Biochemist: The target is galactose oxidase from Bacteroidota, possibly just one domain of it: MKNLLMSTIISCIGYTNDMSNDVPPQLQWSVLHSLPVANGHTKQAGLAGPIVGVSQNVLMIAGGANFEDALPWEGGKKKYFDDIYVLHRDPNKAFFWHFQTFRLPQKMAYTTTVQSAQGLICIGGEDQEGYRKEVFILKWNPREEQPVIESLPDLPQGISNAAATIVHDSDIYLAGGETKTGVSNQLLKLDLKHISLGWQLVTELPVSLSHALLFNLNHQLYLVGGRQRQANGISDFYNSCYAFDDNKKVWATQKSLPYAISAGTGVAASKHQCILFGGDKGETFHKVEILLAQIAQESDPEKKAKLTAQKNHLQVNHPGFSREILLFDSQKNTWKKLGKIPFAVPVTTTAIIWDNKVIIPSGEIKAGVRSVEILVGEIK

The starting minibinder is: SKIKKIINKELKAEGRFYQDKIFNGIKEAEEAGDGEMKKKLEELYDELQREYNEKFEILDKLDKI

Backbone model:
């Protein structure tokens, strides 16, 4: 009864945890590896929005974006990647990179990923041409030692930074995300047993949101946090937690987070518990947005330059993101703080469970900075 | 084509051989507490990966020519 996080792997596949009021899970954190330098590049700058997941006992990290040449506020251009990195684990629990790296069919980032028995379900995202509607399964072929990609039905429109989960290893739910026409309020479903139906609208969300988390807890959907950029360029950050009743097609308000969180990571820890890691609380984010709005309205070149310098100062001195670990218990309807990760914690990545370890690769650790590192939380 | 498949299979087999040798060496260095040897072998593996990726890039060009 000492490893609530061991139940997470089985809860994605189906497992029970009979622990109430017991010792909270303890995670011991370390840095596993750095991402390799991609073929044809001189350095690895780190990746925001990579595909992350396990297939056939290897971890795949694919795609993503960075500002390889210059910071965004210094004229840097977002660069998208198509590399697939494959991480092995030998019987003695050592991790090592596969000697070959591979390529996705196209460069992409901010793709939503869902772990399934068939492989990694990769949904939408963006590339240099805009929001992507393509959906595919990415899986490892251990016999041929290479990735395999199989197409699934397209989204009805391009969607980036949505939240997703799977129920019964067949029902893929996609919540919200950014689209060409604004932030979505839709809950979409793809039934892997009836692919010819395509993506179907299930219901509307309580709010439009992106950069949220969606969990399957005992076959019930839990939608947590996120943000919505408004038409005036100022974003609302959410501390909300909603449970979906699929029979009644309604969302029920649950206990709120202790603060608003956007773009964090998380895992389902058991049938009744999920854990959130870090996230953007929005303080610096809002200050930057306010300055951007003032810059857009300012016509005096000297005043505009002063506002721009103030904005750049905030971004250069960005304090990083939350390092807190939050536990939700759906039976008790409670949030608990479980402590802090002793490293810089990324946003815009995916946390996964692999062999009773929480893995959080790469992502953004402060404004303009991606991490090359892989955080590992061992369950004690 | 047929030539690409043969070369691909041989490159993968050769890469696996060096991968296994280097990681066995890293494991032995770690067990011996030899952090300097471990670091050198990890650097060697990074070089191996870069070189094999270049070879696979050349192989991919055969389909485009």
């Amino acid at each position: 009864m000492k490893n609530l996080l061991m139940s997470t792997i089985i809860s994605c596949i189906g497992y029970t945890n009979d622990m109430s009021n017991d010792v909270p899970p303890q995670l011991q954190w370390s840095v596993l590896h750095s991402l390799p330098v991609a073929n044809g590049h001189t350095k690895q700058a780190g990746l925001a929005g990579p595909i992350v997941g396990v297939s056939q006992n290897v971890l795949m990290i694919a795609g993503g974006a960075n500002f390889e040449d210059a910071l965004p506020w210094e004229g840097g251009k977002k660069k998208y990647f198509d590399d697939i990195y494959v991480l092995h684990r030998d019987p003695n629990k050592a991790f090592f990179w596969h000697f070959q790296t591979f390529r996705l069919p196209q460069k992409m980032a901010y793709t939503t990923t869902v772990q399934s028995a068939q492989g990694l379900i990769c949904i939408g995202g963006e590339d240099q041409e805009g929001y992507r509607k393509e959906v595919f399964i990415l899986k490892w072929n251990p016999r041929e030692e290479q990735p395999v990609i199989e197409s699934l039905p397209d989204l009805p429109q391009g969607i980036s930074n949505a939240a997703a989960t799977i129920v019964h290893d067949s029902d893929i739910y996609l919540a919200g995300g950014e689209t060409k026409t604004g932030v979505s309020n839709q809950l979409l479903k793809l039934d892997l047993k009836h692919i010819s139906l395509g993506w179907q609208l299930v219901t509307e969300l309580p709010v439009s949101l992106s950069h949220a988390l969606l969990f399957n807890l005992n076959h019930q959907l839990y939608l947590v946090g996120g943000r919505q950029r408004q038409a005036n360029g100022i974003s609302d950050f959410y501390n909300s937690c909603y449970a979906f009743d699929d029979n009644k097609k309604v969302w029920a308000t649950q206990k709120s987070l202790p603060y608003a969180i956007s773009a964090g990571t998380g895992v389902a820890a058991s049938k009744h518990q999920c854990i959130l890691f870090g996230g953007d609380k929005g303080e610096t984010f809002h200050k930057v947005e306010i300055l951007l709005a003032q810059i857009a309205q300012e016509s005096d070149p000297e005043k505009k330059a002063k506002l721009t310098a103030q904005k750049n100062h905030l971004q250069v001195n960005h304090p990083g993101f939350s390092r807190e670990i939050l536990l939700f218990d759906s039976q008790k309807n409670t949030w608990k703080k479980l402590g802090k990760i002793p490293f810089a914690v990324p946003v815009t990545t995916t946390a996964i469970i692999w062999d009773n370890k929480v893995i959080i690769p790469s992502g953004e650790i402060k404004a303009g900075v991606r991490s090359v590192e892989i955080l590992v939380g061992e369950i004690k | 084509s047929k030539i690409k498949k043969i070369i691909n299979k041989e490159l993968k087999a050769e890469g696996r051989f060096y991968q296994d040798k280097i990681f066995n060496g890293i494991k032995e260095a770690e067990e011996a507490g030899d952090g300097e040897m471990k670091k050198k072998l990890e650097e060697l593996y990074d070089e191996l990966q870069r070189e094999y990726n270049e070879k696979f890039e050349i192989l991919d060009k055969l389909d485009k020519i």

Structural biologist: Every structure and every effect on binding here is a computational prediction, not a measurement.

Biochemist: Is N8R+F23L likely to gain or lose affinity?

Structural biologist: Likely to gain, so both replacements stay. Binder Arg8 brushes target Gln100, which Asn8 did not steadily reach, while Leu23 only grazes target Phe96, where Phe23 rested. The binder shifts, and its Lys12 forms a salt bridge with target Glu145. Neither replacement can be credited alone.

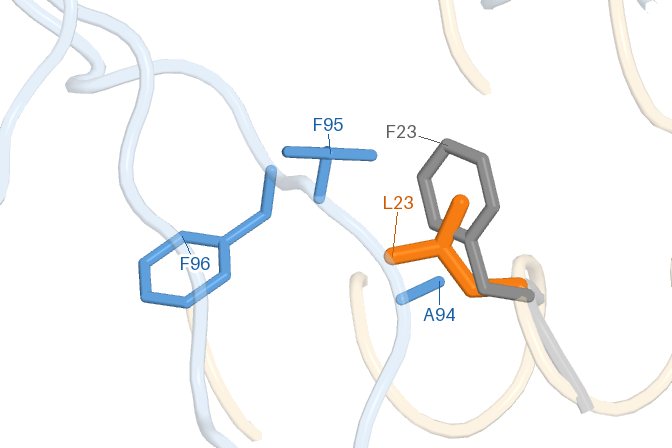
F23L near target Phe95 and Phe96, with the old binder laid onto the new pose, the old side chain gray, the new one orange and target residues blue. Dashes in these pictures mark polar contacts in a single prediction; some don't hold up in repeat predictions, and the text doesn't count them.

Biochemist: Is R8Q+Q49Y+N53Q expected to make that design stickier?

Structural biologist: No, it is predicted to be less sticky. Binder Tyr49 covers more of the target than Gln49 did, and Gln53 trades target Phe99 for hydrogen bonds to Val37 and Asn39. But Gln8 loses target Gln100, and binder Tyr45 loses its hydrogen bond to the target's Trp97 backbone. The cause is unresolved.

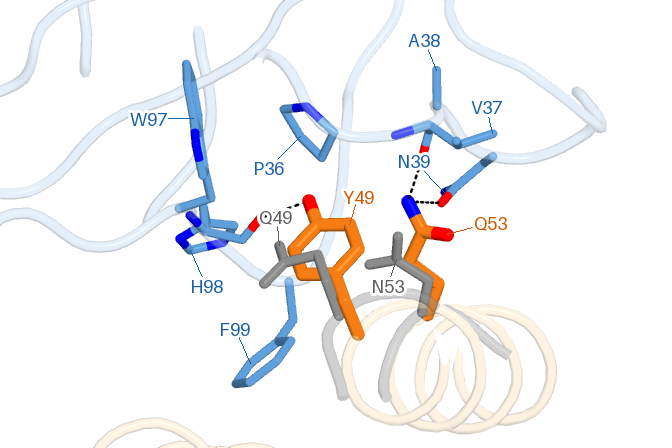
Q49Y+N53Q beside target Pro36, Asn39, Trp97 and Phe99.

Biochemist: What does Q49F+E57S do to binding?

Structural biologist: Predicted binding is enhanced, and both carry forward. On the second helix, Phe49 gives up glutamine's hydrogen bond to the target's His98 backbone and lies against Pro36, Trp97 and Phe99, a plausible home for a hydrophobic ring. Ser57 hydrogen-bonds to target Asn39, whereas Glu57 had no steady partner. Binder Asn53 also gains hydrogen bonds to target Asn39 and Thr101.

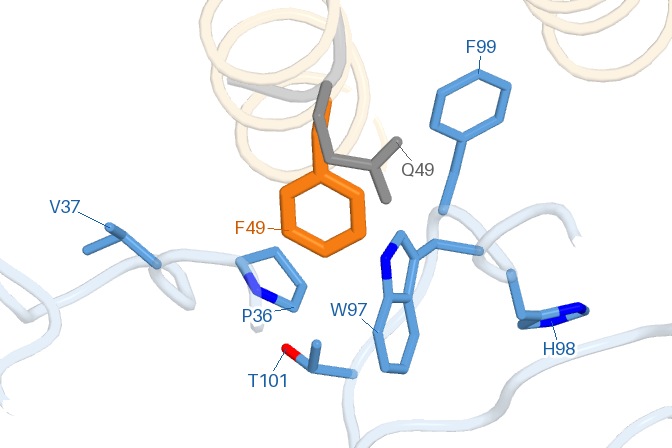
Q49F among target Pro36, Trp97 and Phe99.

Biochemist: Is K12E+N53Q predicted to raise or lower affinity?

Structural biologist: Predicted affinity drops sharply. Reversing the charge at binder position 12 removes the salt bridge to target Glu145, although Glu12 finds His98 and the nearby backbone. Gln53 merely leans on target Ala38 and Asn39, without Asn53's hydrogen bonds. Either loss could matter.

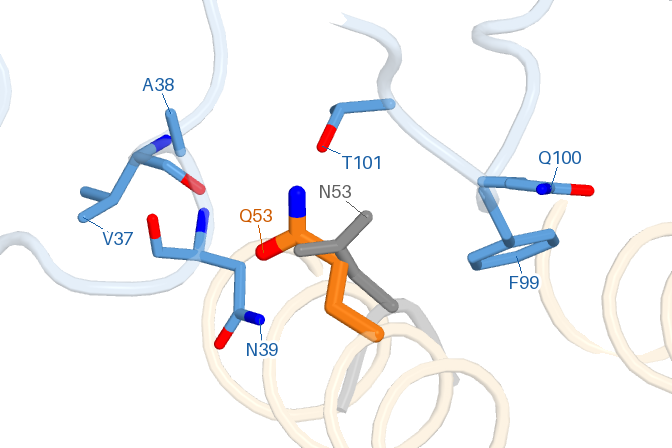
N53Q near target Ala38, Asn39 and Thr101.

Biochemist: Is the binder expected to be stickier with K12L+D34N+E54K?

Structural biologist: Yes, by prediction, and this becomes the best design so far. Leu12 rests against target His98 and Glu145, so lysine's salt bridge seems dispensable. Lys54 sits more fully against target Asn39 than Glu54 did, while the binder's loop position 34 has no steady contact either way. Binder Arg8 also gains a hydrogen bond to the target's Glu144 backbone. The credit cannot be divided.

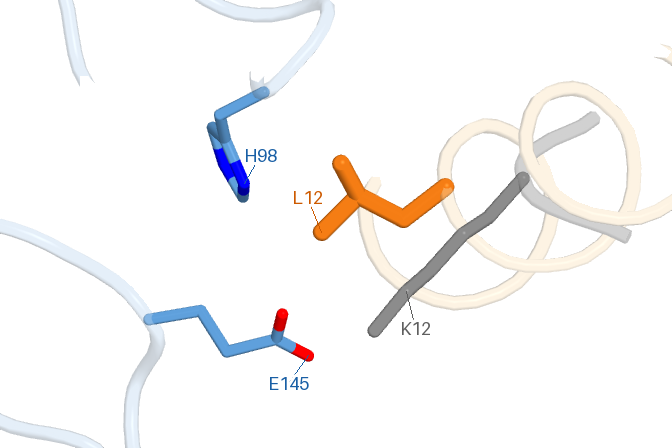
K12L beside target His98 and Glu145.

Biochemist: How does N53Q+S57F affect binding?

Structural biologist: Predicted binding is greatly reduced. Gln53 keeps hydrogen bonds to target Phe99 and Thr101 but loses the one to Asn39's backbone. Phe57 touches target Asn39 but has no hydroxyl to bond with it as serine did. Both replacements remove polar links to the same residue.

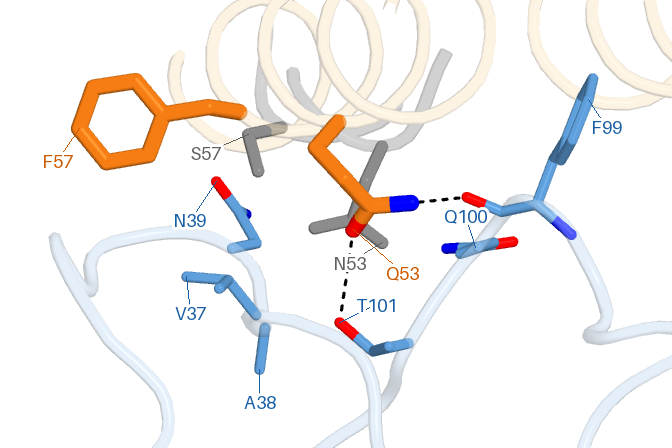
N53Q+S57F around target Asn39, Phe99 and Thr101.

Biochemist: Is N53Q alone expected to gain or lose affinity?

Structural biologist: It likely loses a great deal. Binder Asn53 bridges the target's Asn39 and Phe99 backbones and also bonds to Thr101. Glutamine offers the same amide one carbon farther out, and although it still bonds to Phe99 and Thr101, it misses Asn39's backbone. I infer that side-chain length matters here, which may also help explain the earlier trials containing N53Q.

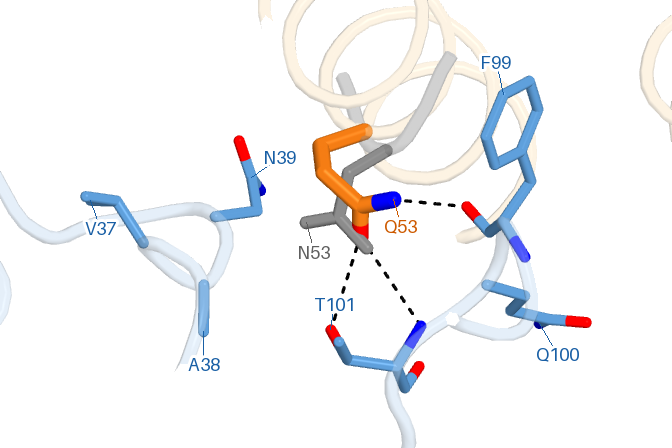
N53Q with target Asn39, Phe99 and Thr101.

Biochemist: Is Y52A+N53L predicted to make it stickier?

Structural biologist: No, far less sticky in the prediction, which cannot place the binder reliably. There are therefore no new contacts to interpret. Alanine lacks the ring that binder Tyr52 lays against target Phe99, and leucine cannot make Asn53's side-chain hydrogen bonds, so both are plausible causes.

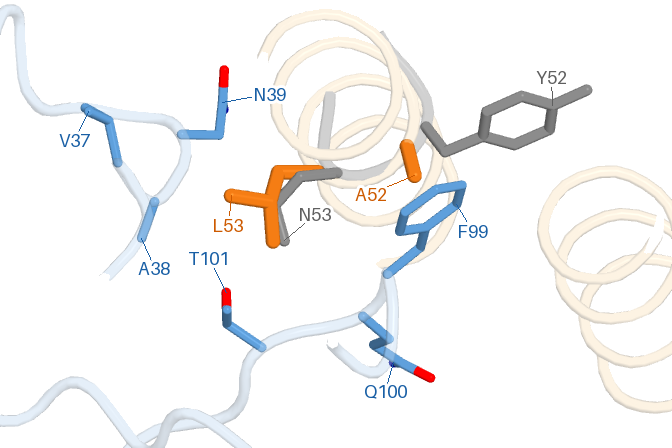
Y52A+N53L laid onto the earlier design's pose, near target Asn39, Phe99 and Thr101.

Biochemist: What is the consequence of L23V+E42A+F49H?

Structural biologist: Much weaker predicted binding, with the binder repositioned. Val23 moves from target Phe96 to His33, and Ala42 loses glutamate's contact with His33. His49 still meets target Pro36 and Phe99 but leaves Trp97. A smaller, more polar ring may suit that patch poorly, though this trial does not isolate it.

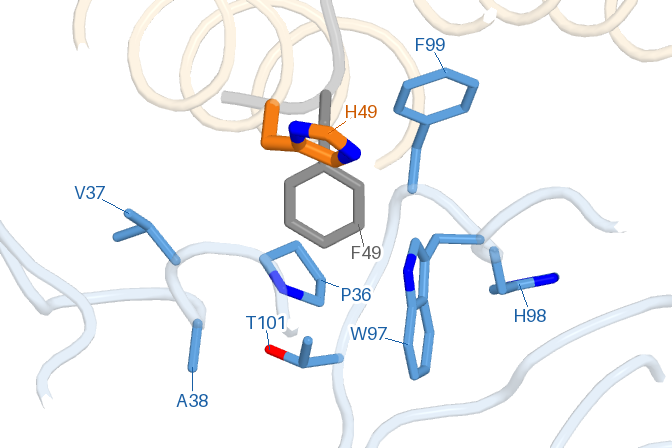
F49H near target Pro36, Trp97 and Phe99.

Biochemist: Which way is affinity likely to move with Q19R?

Structural biologist: Likely up, so Arg19 joins the best design so far. On the first helix, it loses glutamine's hydrogen bond to the target's Trp97 backbone but stays against Phe96 and Phe99. Binder Tyr45 gains contact with both rings, and binder Phe49 reaches target His98. Arginine's long chain and flat, charged tip can suit aromatic surfaces, so closer packing may explain the gain.

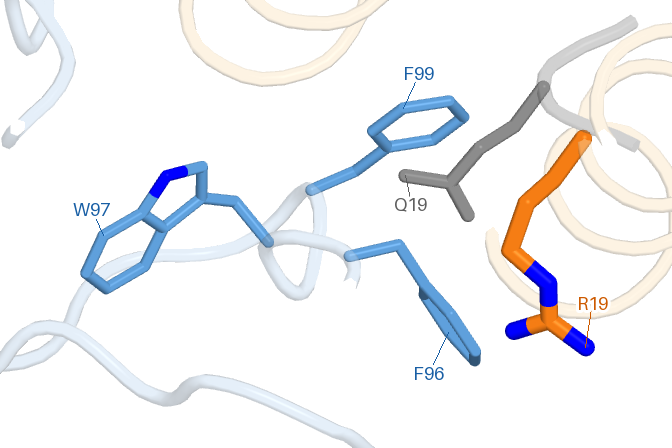
Q19R beside target Phe96, Trp97 and Phe99.

Biochemist: Is the modelled binder any stickier with F49L?

Structural biologist: No, it is expected to be much less sticky. Leucine still touches target Pro36, Trp97 and Phe99 but loses His98. Binder residues Asn53, Lys54 and Ser57 also lose contacts with target Asn39. Hydrophobicity alone seems insufficient, and phenylalanine's broad ring may help seat the rest of the helix.

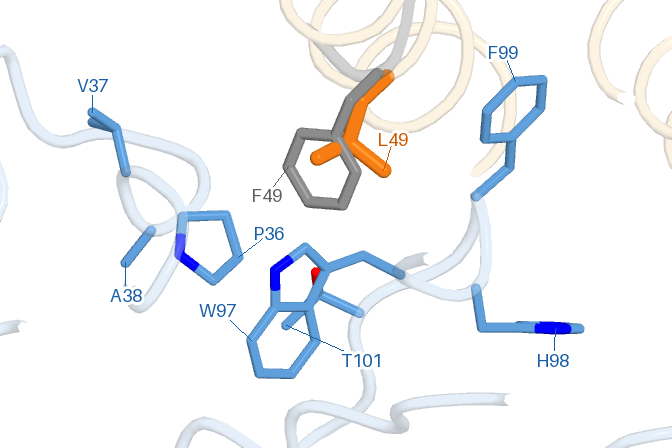
F49L among target Pro36, Trp97, His98 and Phe99.

Biochemist: What happens to binding with L12D+Y52H+F56L?

Structural biologist: Predicted binding falls steeply, and the pose changes. Asp12 leaves target Glu145, perhaps repelled by its charge. His52 keeps tyrosine's contact with target Phe99 and adds a hydrogen bond to Gln100, but Leu56 keeps only Gln100, losing Phe99. Binder Arg8 also loses its hydrogen bonds to the target.

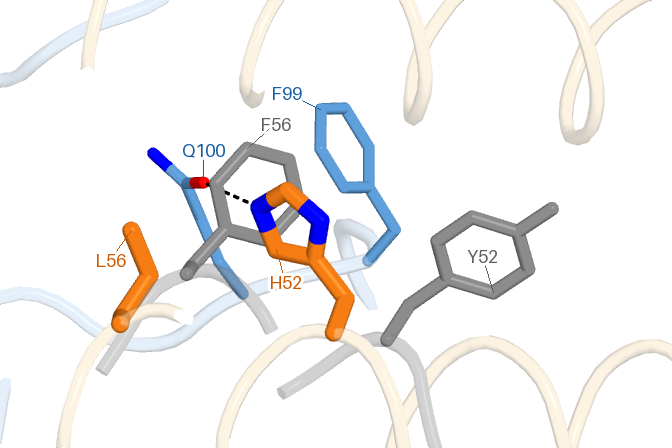
Y52H+F56L beside target Phe99 and Gln100.

Biochemist: Is L12N+F56T predicted to gain or lose affinity?

Structural biologist: It likely loses heavily. Asn12 leaves target Glu145 and just skims Phe99, while Thr56 only grazes Gln100, where phenylalanine covered both Phe99 and Gln100. The binder shifts, and its Arg8 releases the target's Glu144 and Glu145 backbone. Asparagine is neutral, so charge repulsion is not needed for such a loss.

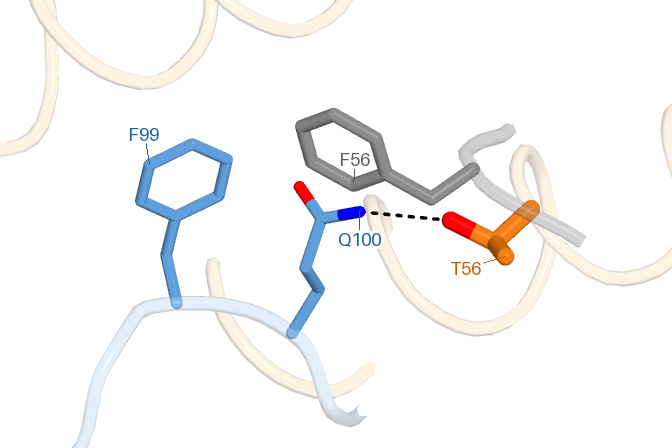
F56T near target Phe99 and Gln100.

Biochemist: Is R8K+R16F+F56L expected to give a stickier binder?

Structural biologist: No, a far less sticky one is predicted. Lys8 keeps arginine's hydrogen bond to target Gln100 but not those to the Glu144 and Glu145 backbone. Phe16 trades a salt bridge with target Glu145 for contact with Phe99. Leu56 retains both of Phe56's partners here, so the lost arginine interactions may contribute.

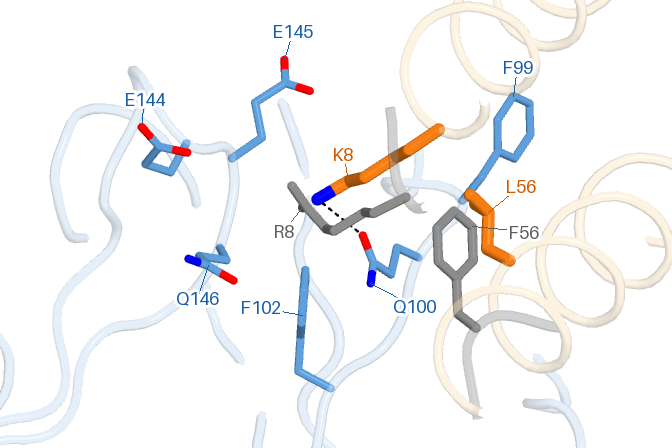
R8K+F56L with target Phe99, Gln100, Glu144 and Glu145.

Biochemist: And the effect of F56V on binding?

Structural biologist: Predicted binding is greatly reduced. Valine touches target Gln100 but no longer reaches Phe99. Over on the first helix, Arg8 loses its bonds to the target backbone, and Leu12 moves from target Glu145 to Phe99. This lone replacement suggests that Phe56's bulk helps position both helices, consistent with the leucine and threonine trials.

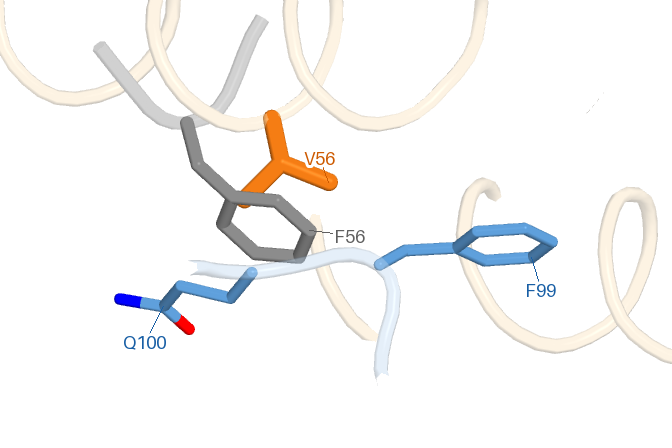
F56V beside target Phe99 and Gln100.

Biochemist: Which design comes out best overall?

Structural biologist: The one carrying N8R+K12L+Q19R+F23L+D34N+Q49F+E54K+E57S. It has a confidently modelled interface and is predicted to bind far better than the starting design.

Its sequence is: SKIKKIIRKELLAEGRFYRDKILNGIKEAEEAGNGEMKKKLEELYDELFREYNKKFSILDKLDKI

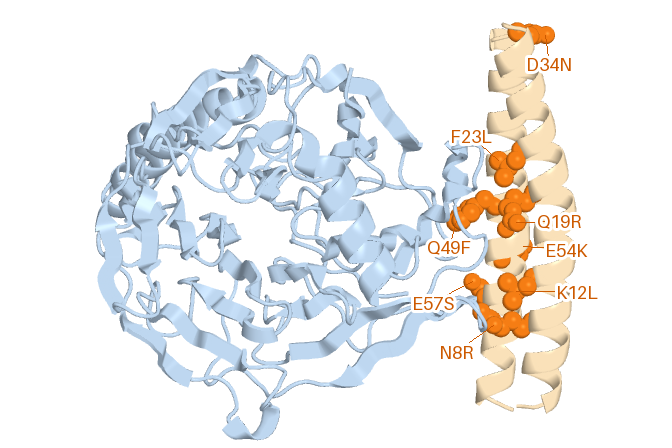
The final complex, with the target pale blue, the binder pale orange and side chains that differ from the start as orange spheres.

Biochemist: What does this target want from a binder?

Structural biologist: The predictions favor large side chains around target Phe99, supplied by binder Arg19, Tyr45, Leu48, Phe49, Tyr52 and Phe56. Single replacements support arginine at 19, phenylalanine at 49 and 56, and asparagine at 53, where its short amide links target Asn39, Phe99 and Thr101.

With less direct evidence, they favor binder Ser57 and Lys54 against target Asn39, Leu23 against target Phe96, and Arg8, Leu12 and Arg16 around target Glu145. They argue against shrinking the rings at binder positions 49 and 56 or lengthening Asn53, and more tentatively against removing the ring at 52 or placing an acid at 12.